Designing an antibody against Cas2

A lysine sits between an aspartate and a glutamate at the start of a helix, a positive charge within an acidic stretch. It belongs to our target, the bacterial CRISPR-associated endoribonuclease Cas2.

Target sequence: MFVIISYDISEDKRRNRIFKILKDYGQWIQYSVFECDLDKEDYLKMRDRLERTIDKDEDSIRFYFLCANCQDKIEKIGGPDKLFQDSIII

The binder is an antibody Fv, numbered sequentially along each chain. Residues marked heavy or light are the binder's, and all others are the target's.

Starting design: VH: QVQLQQSGPEDVKPGASVKISCKASGYSIKKSYPEWNWVKQSPGKGLEWLAHIFLGVYPEYNPSLKSRATLTVDKSSSTVYLELRSLTSEDSSVYYCARANFEKGIFGMHYWGQGTTVTVSS VL: DIVMTQTPSSLPVSLGDQASISCRSSQSLLYRNGRNYLEWYLQKPGQSPKLLIYKASNRASGVPDRFSGSGSGTDFTLKISRVEAEDLGIYYCFQERSDPYTFGAGTKLELK

In silico complex, binder last:
């Protein structure tokens, strides 16, 4: 199951925790965007951890499911060749 | 503890559409993220996976359906529907709905409906 | 599409025999964290299919311990240690690693 995750978290500590959770399940692509290739069990575990962390009144997370045949059709223009590891705040 | 009840047999002519229902009972949908599957079995033949819908919003279809199928979910009645359009005699089969038992950590198709026979005859 | 090849197509047995059914996938069913997306189903005449094994080796609820699944990657086996009359029917392997999901052609377990 291939899912793109975009998040908008208003509070810095919650946002950093969301980032660390998503690093356990997928690959940081840019800003507040992750790509995750997950089975259904890991997706449900990840979703549970995210739900327990966010403030549902202030924060939002979007899940975009791509079909298996559609993930090859992601096109990229520009972007960083390398990400800095010591300070990632999005 | 989940029981799946499918709609009754369908006798139709070529070119028609059918809409098969599958209703779950004994389970609260509000606390569940079910996956509904549809499986086809032609007379005297094996099983063919047709489609699934995960979370009620993420449908995937077997290309063999040639875009002639639509899955919909009615969460209020815990019912999934499979609509098949432009039927031919090759669509004459038994159609099963099936679900995973996520509450017990079983991620296979643990619950099966009784099957719905569709007969397409001129 | 992942092609699932079952052998044999028919398996004649006597009650009490050990039975072994093979399933081979055209692509690996192994996911990260060691999970294999392979299931085994039994369909008895006039009945809906029944889940026996999920994730290659986990027995579903209510499935007797005489059923065991093994294998990883592309090669999988279902074993029945002592065949009983209720075990007769058609066995299917099934993959849910990649869409479209696919069944094997089936193996008929039948009396000699």
């Amino acid at each position: 199951m291939f899912v793109i995750i975009s998040y908008d978290i208003s509070e810095d500590k919650r946002r950093n925790r969301i980032f660390k959770i998503l690093k356990d399940y997928g690959q940081w692509i840019q800003y507040s965007v992750f790509e995750c290739d997950l089975d259904k069990e890991d997706y449900l575990k990840m979703r549970d951890r995210l739900e327990r962390t966010i403030d549902k009144d202030e924060d939002s997370i979007r899940f975009y499911f791509l079909c298996a045949n559609c993930q090859d059709k992601i096109e990229k223009i520009g972007g960083p060749d390398k990400l800095f590891q010591d300070s990632i705040i999005i | 503890q989940v029981q799946l009840q499918q709609s009754g047999p369908e006798d139709v002519k070529p070119g028609a559409s059918v809409k098969i229902s599958c209703k779950a009972s004994g389970y609260s949908i509000k606390k569940s993220y079910p996956e509904w599957n549809w499986v086809k079995q032609s007379p005297g033949k094996g099983l063919e996976w047709l489609a699934h819908i995960f979370l009620g919003v993420y449908p995937e279809y077997n290309p063999s359906l040639k875009s002639r199928a639509t899955l919909t979910v009615d969460k209020s009645s815990s019912t999934v529907y499979l609509e098949l359009r432009s039927l031919t005699s090759e669509d004459s089969s038994v159609y099963y709905c099936a679900r995973a038992n996520f509450e017990k950590g079983i991620f296979g198709m643990h619950y099966w409906g009784q099957g719905t026979t569709v007969t397409v005859s001129s | 599409d992942i092609v699932m090849t079952q052998t044999p197509s028919s398996l004649p047995v006597s009650l009490g025999d050990q039975a072994s059914i093979s399933c081979r996938s055209s692509q690996s069913l192994l996911y990260r964290n060691g999970r294999n997306y392979l299931e085994w189903y039994l369909q008895k005449p006039g009945q809906s299919p029944k889940l026996l094994i999920y994730k290659a080796s986990n027995r579903a609820s209510g499935v007797p311990d005489r059923f065991s699944g093994s294998g990883s990657g592309t090669d999988f086996t279902l074993k029945i240690s002592r065949v009983e009359a209720e075990d007769l029917g058609i066995y299917y392997c099934f993959q849910e690693r990649s869409d479209p999901y696919t069944f094997g052609a089936g193996t008929k377990l039948e009396l000699k």

Nothing here is measured: the structures are computed, and every effect on binding is a model's judgment of the interface. Each round mutates the parent, the best design so far. The first parent has no reliable pose on the target.

Q: A basic question first: what does heavy Glu35 to Trp do to affinity?

A: It reduces predicted affinity, and the parent stays. A small acid in CDR-H1 becomes a bulky aromatic, but neither version docks convincingly, so contacts cannot tell us why.

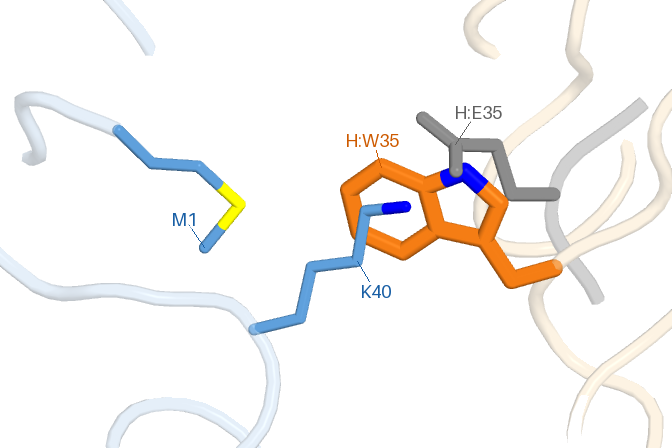
Heavy Glu35 to Trp with target Met1 and Lys40, showing the old side chain in gray, the new in orange and target residues in blue. The close-ups each come from a single predicted structure, whose polar contacts are dashed; only those that persist from model to model count as bonds in the text.

Q: Would you expect light Tyr31 to Gly, light Tyr37 to Arg and light Tyr101 to Phe to help engage the target?

A: No, together they should hinder engagement, and we drop them. The pose remains uncertain, and we cannot single out any of these CDR-L1 and CDR-L3 mutations.

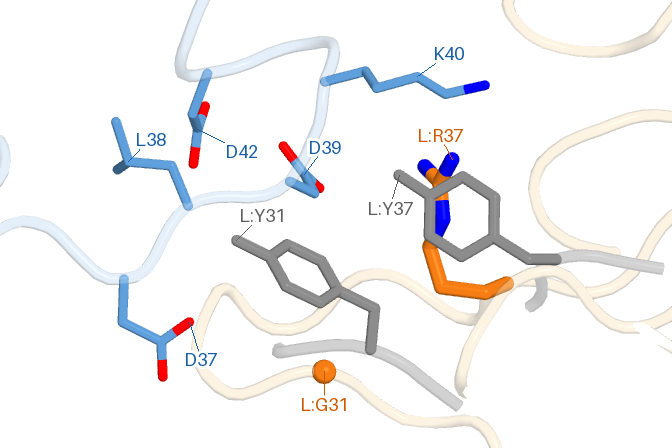
Light Tyr31 to Gly and light Tyr37 to Arg, with target Asp37 through Lys40 and Asp42.

Q: With heavy Tyr33 to Asp, would the complex be more or less stable?

A: About equally stable, by prediction, so the parent stays. The new CDR-H1 aspartate finds no consistent partner on the target.

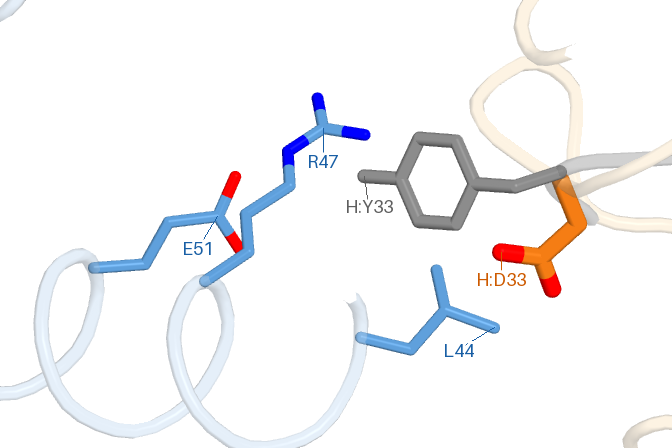
Heavy Tyr33 to Asp, with target Leu44, Arg47 and Glu51.

Q: Before we order heavy Phe54 to Ile, does it hurt binding?

A: Yes, predicted binding suffers, and we discard it. CDR-H2 trades a flat ring for a branched chain, with no trustworthy pose to explain the loss.

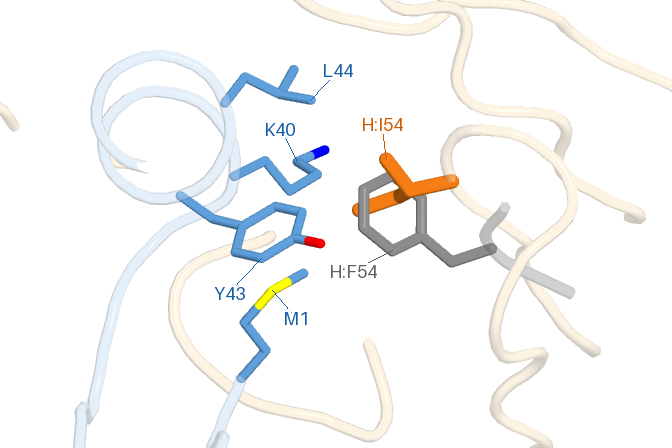
Heavy Phe54 to Ile, with target Met1, Lys40, Tyr43 and Leu44.

Q: What does light Tyr37 to His do to affinity?

A: It raises predicted affinity, and this becomes the parent. We now have a pose, in which the CDR-L1 histidine lies against Asp39 and hydrogen-bonds to it. The shorter ring may place a donor at a better distance from that carboxylate.

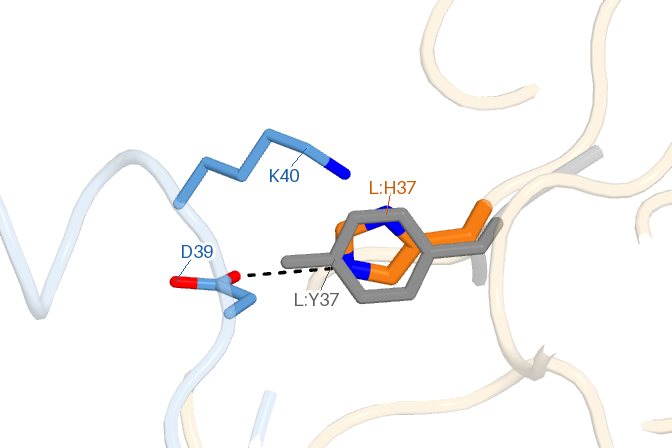
Light Tyr37 to His, with target Asp39 and Lys40.

Q: Should heavy Phe102 to Tyr help engagement?

A: No, modelled engagement seems unaffected, and the parent stays. This CDR-H3 ring keeps its contact with Lys40 but leaves Leu44, and heavy Phe54 loses Tyr43. Meanwhile heavy Tyr58 gains contact with Leu66 and Cys67, including a hydrogen bond to the Leu66 backbone. Perhaps the gains and losses cancel.

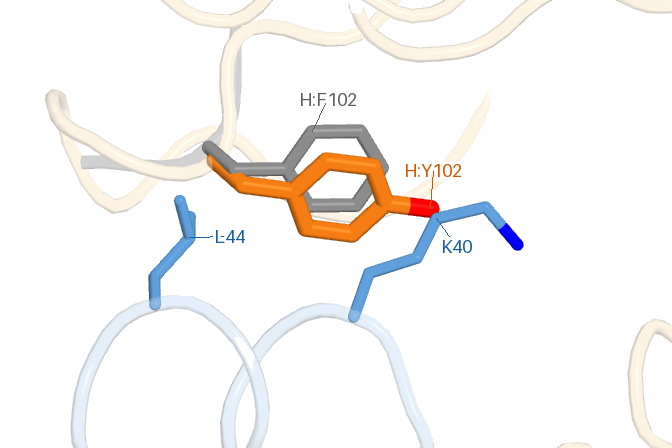
Heavy Phe102 to Tyr, with target Lys40 and Leu44.

Q: If light Arg35 to Asn goes in, is the complex more or less stable?

A: Its computed stability is about the same, so we keep the parent. The CDR-L1 arginine forms salt bridges with Asp39, Glu41 and Asp42, but lies near the like charge of Lys45. Asparagine hydrogen-bonds to Asp39 and Glu41, while light Asn33 settles against Asp42. Neutral donors apparently serve these acids too, perhaps helped by the lost repulsion.

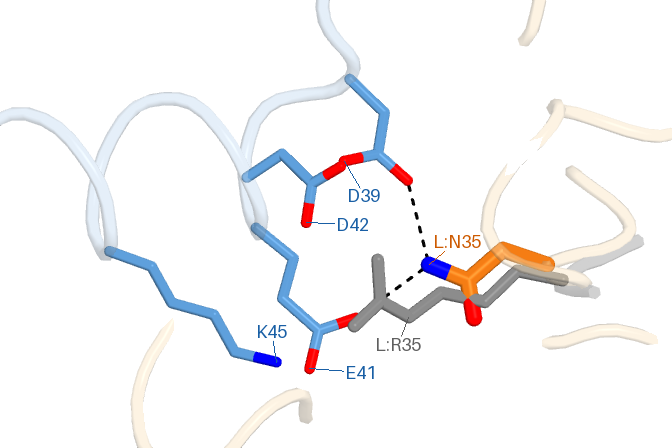
Light Arg35 to Asn, with target Asp39, Glu41, Asp42 and Lys45.

Q: Before ordering heavy Tyr33 to Val, should we worry about binding?

A: No, it is predicted to be essentially neutral, and the parent stays. Tyrosine rests on Leu44, whereas valine makes no lasting contact. That contact seems to contribute little.

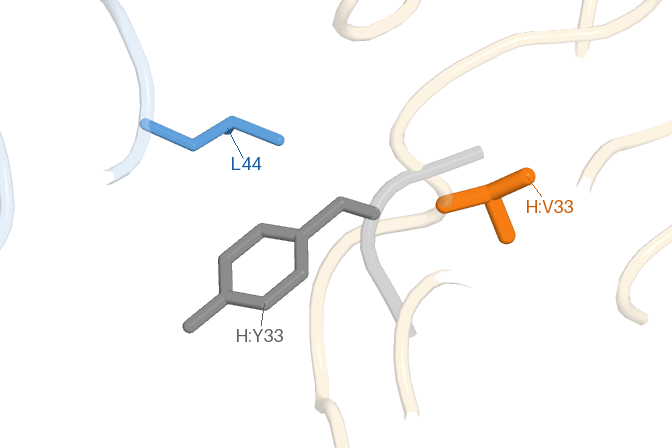
Heavy Tyr33 to Val, with target Leu44.

Q: How does light Tyr31 to Asn affect affinity?

A: It reduces predicted affinity and is dropped. Tyrosine lies across Leu38, Asp39 and Asp42, hydrogen-bonding to Asp42 and the Asp39 backbone. Asparagine manages only a hydrogen bond to Asp39. Light His37 also loses its bond to Asp39, and heavy Tyr33 leaves Leu44. The ring's breadth probably helps seat the binder.

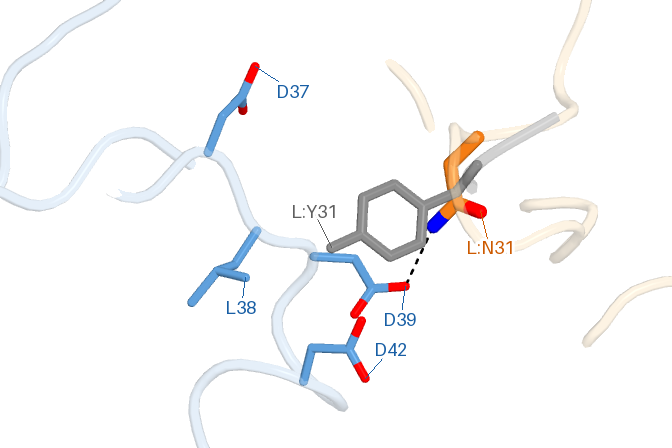
Light Tyr31 to Asn, with target Asp37, Leu38, Asp39 and Asp42.

Q: On the current parent, would you expect heavy Phe54 to Ile to help?

A: No, it should again hinder engagement, and we leave it out. Phenylalanine covers Met1, Lys40, Tyr43 and Leu44. Isoleucine only grazes Met1, and heavy Phe102 loses Lys40. Being hydrophobic seems insufficient without the reach to span this patch.

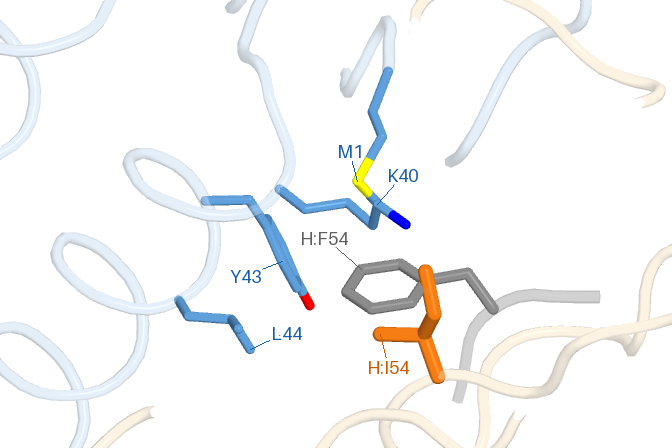
Heavy Phe54 to Ile, with target Met1, Lys40, Tyr43 and Leu44.

Q: With heavy Tyr33 to Leu, heavy Phe54 to Ile and heavy Gly105 to Ala, is the complex more or less stable?

A: Less stable, the model says, so the parent stays. The pose becomes unreliable, taking with it both rings' packing and the CDR-H3 glycine's faint contact with Glu41. Isoleucine is a plausible cause, since it hurts alone, but the other two may contribute.

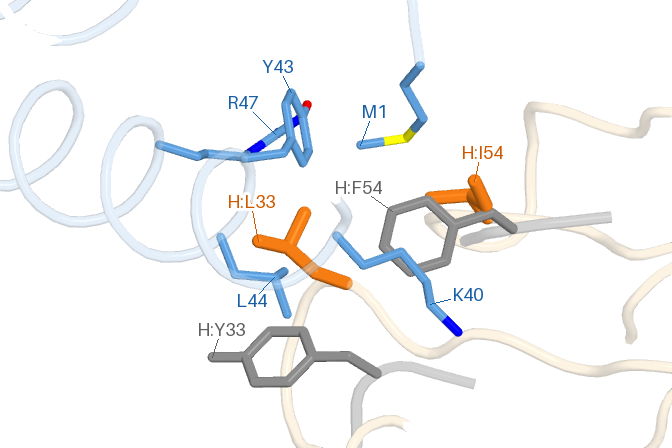
Heavy Phe54 to Ile and heavy Tyr33 to Leu, with target Met1, Lys40, Tyr43, Leu44 and Arg47.

Q: Before heavy Phe54 to Tyr goes on the order sheet, does it hurt?

A: Yes, predicted binding suffers badly, and we reject it. One added hydroxyl leaves the model without a dependable pose. The patch around Met1, Tyr43 and Leu44 may have no room or polar partner for a group at the ring's tip.

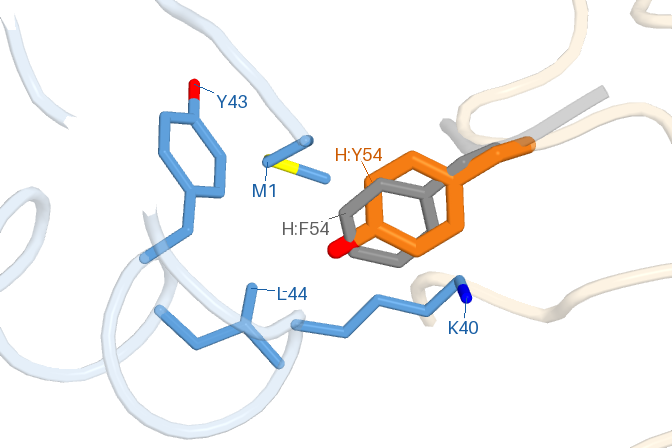
Heavy Phe54 to Tyr, with target Met1, Lys40, Tyr43 and Leu44.

Q: What does light Arg35 to Trp do to affinity?

A: It lowers computed affinity, and the parent stays. The salt bridges disappear along with any clear pose. Since asparagine is tolerated, the likely trouble is a bulky, mostly nonpolar ring among carboxylates, more than the missing charge.

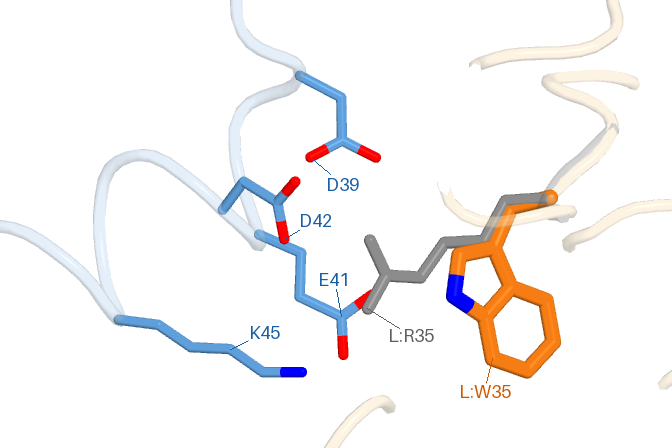
Light Arg35 to Trp, with target Asp39, Glu41, Asp42 and Lys45.

Q: Would heavy Phe54 to Trp, heavy Tyr58 to Leu and light Ser98 to Arg help engagement?

A: Yes, they should help, and all three enter the parent. Tryptophan covers the same four residues as phenylalanine. Leucine, also in CDR-H2, keeps Phe65 but gives up Met1. The CDR-L3 arginine brushes Asp37 and Gln71, where serine had no stable contact.

Elsewhere, light Arg97 gains a salt bridge with Asp37, and light Tyr31 bonds to the Met1 backbone. Heavy Val57 leaves Phe65, light Arg32 loses its bond to the Asp37 backbone, and light Arg35 stops packing against Glu41. The credit belongs to the set as a whole.

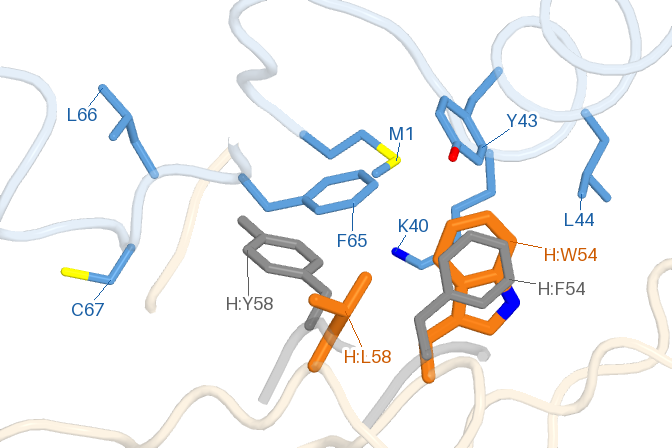
Heavy Phe54 to Trp and heavy Tyr58 to Leu, with target Met1, Lys40, Tyr43, Leu44 and Phe65 through Cys67.

Q: With heavy Glu35 to Gln, light His37 to Ile and light Arg97 to Gly, would the complex be more or less stable?

A: Far less stable, by prediction, and we discard them. The parent's residues supply, respectively, a salt bridge with Lys40, a hydrogen bond to Asp39 and a salt bridge with Asp37. Without them no reliable pose remains. These polar anchors probably matter, though we cannot rank them.

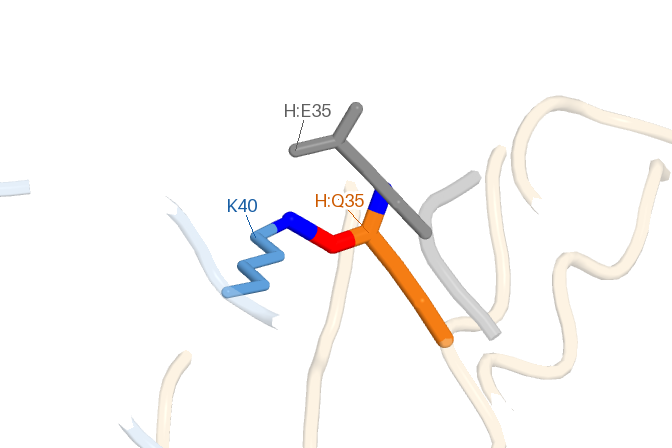
Heavy Glu35 to Gln, with target Lys40.

Q: Before we order heavy Phe107 to Ser, light Arg32 to Lys and light Tyr101 to Gly, do they hurt binding?

A: No, together they are essentially neutral in the model, and the parent stays. We lose heavy Phe107's packing against Glu41, light Arg32's bond to the Gly26 backbone and light Tyr101's bond to Lys40. None of the replacements holds a contact, though light Arg35 returns to Glu41. The lost contacts appear dispensable.

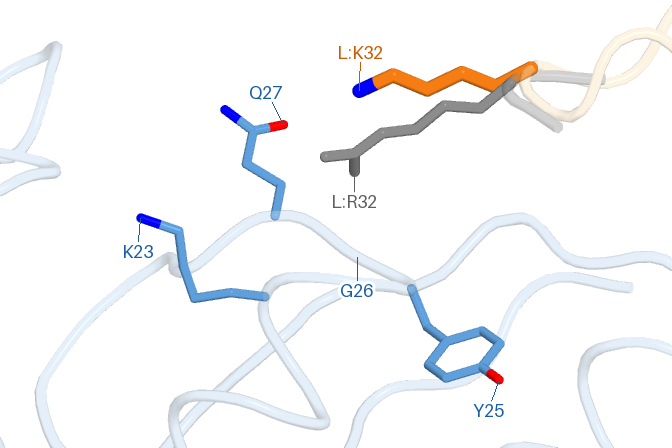
Light Arg32 to Lys, with target Lys23, Tyr25, Gly26 and Gln27.

Q: What does heavy Glu60 to Asn do to affinity?

A: It raises predicted affinity, and we keep it. The CDR-H2 glutamate touches Cys67, while asparagine has no regular contact, so the benefit looks indirect. Light Glu96 gains a salt bridge with Lys40 as light Tyr101 loses its bond there. Light Arg98 now meets Ala68, and light Asp99 meets Cys67. Removing the acid may let CDR-L3 settle closer.

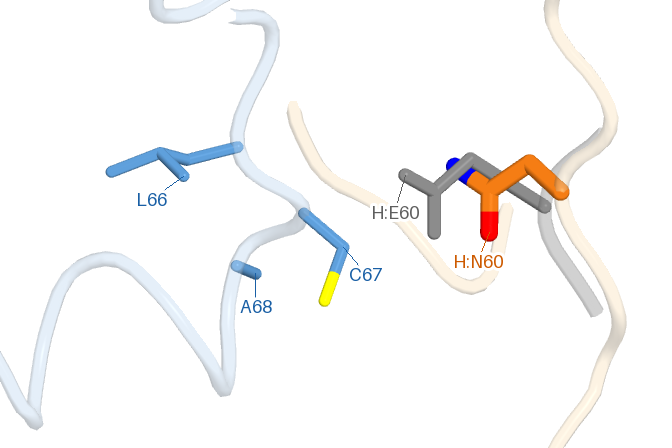
Heavy Glu60 to Asn, with target Leu66, Cys67 and Ala68.

That design is the best overall. It carries light Tyr37 to His, light Ser98 to Arg, heavy Phe54 to Trp, heavy Tyr58 to Leu and heavy Glu60 to Asn. Its predicted binding is far better than the start's, although confidence in the interface is only moderate.

Final design: VH: QVQLQQSGPEDVKPGASVKISCKASGYSIKKSYPEWNWVKQSPGKGLEWLAHIWLGVLPNYNPSLKSRATLTVDKSSSTVYLELRSLTSEDSSVYYCARANFEKGIFGMHYWGQGTTVTVSS VL: DIVMTQTPSSLPVSLGDQASISCRSSQSLLYRNGRNHLEWYLQKPGQSPKLLIYKASNRASGVPDRFSGSGSGTDFTLKISRVEAEDLGIYYCFQERRDPYTFGAGTKLELK

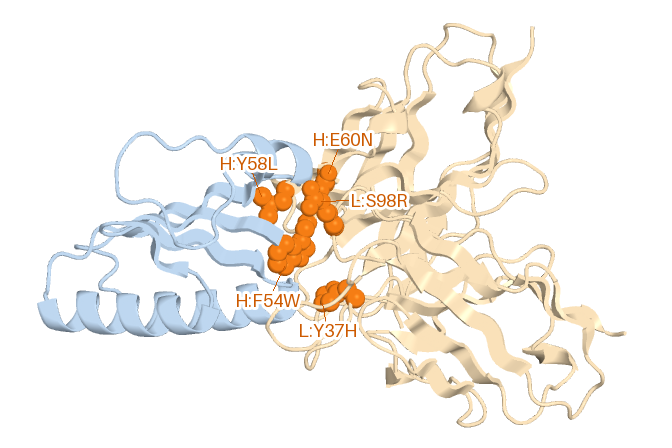
The whole final complex, with the target pale blue, the binder pale orange and side chains that differ from the start as orange spheres.

What does this target want? The predictions favor acids around Lys40, supplied by heavy Glu35 and light Glu96, and donors or positive charges facing the acids beside it. Light His37 serves Asp39, light Arg97 pairs with Asp37, and light position 35 accepts arginine or asparagine. Farther out, light Arg98 pairs with Asp72.

They also favor two broad rings: light Tyr31 along Asp37 to Asp39, and phenylalanine or tryptophan at heavy 54 over Met1, Lys40, Tyr43 and Leu44. Heavy 33 is more forgiving, and heavy 60 does better with asparagine than glutamate. The predictions argue against isoleucine and especially tyrosine at heavy 54, asparagine at light 31, tryptophan at heavy 35 or light 35, and stripping several polar anchors at once.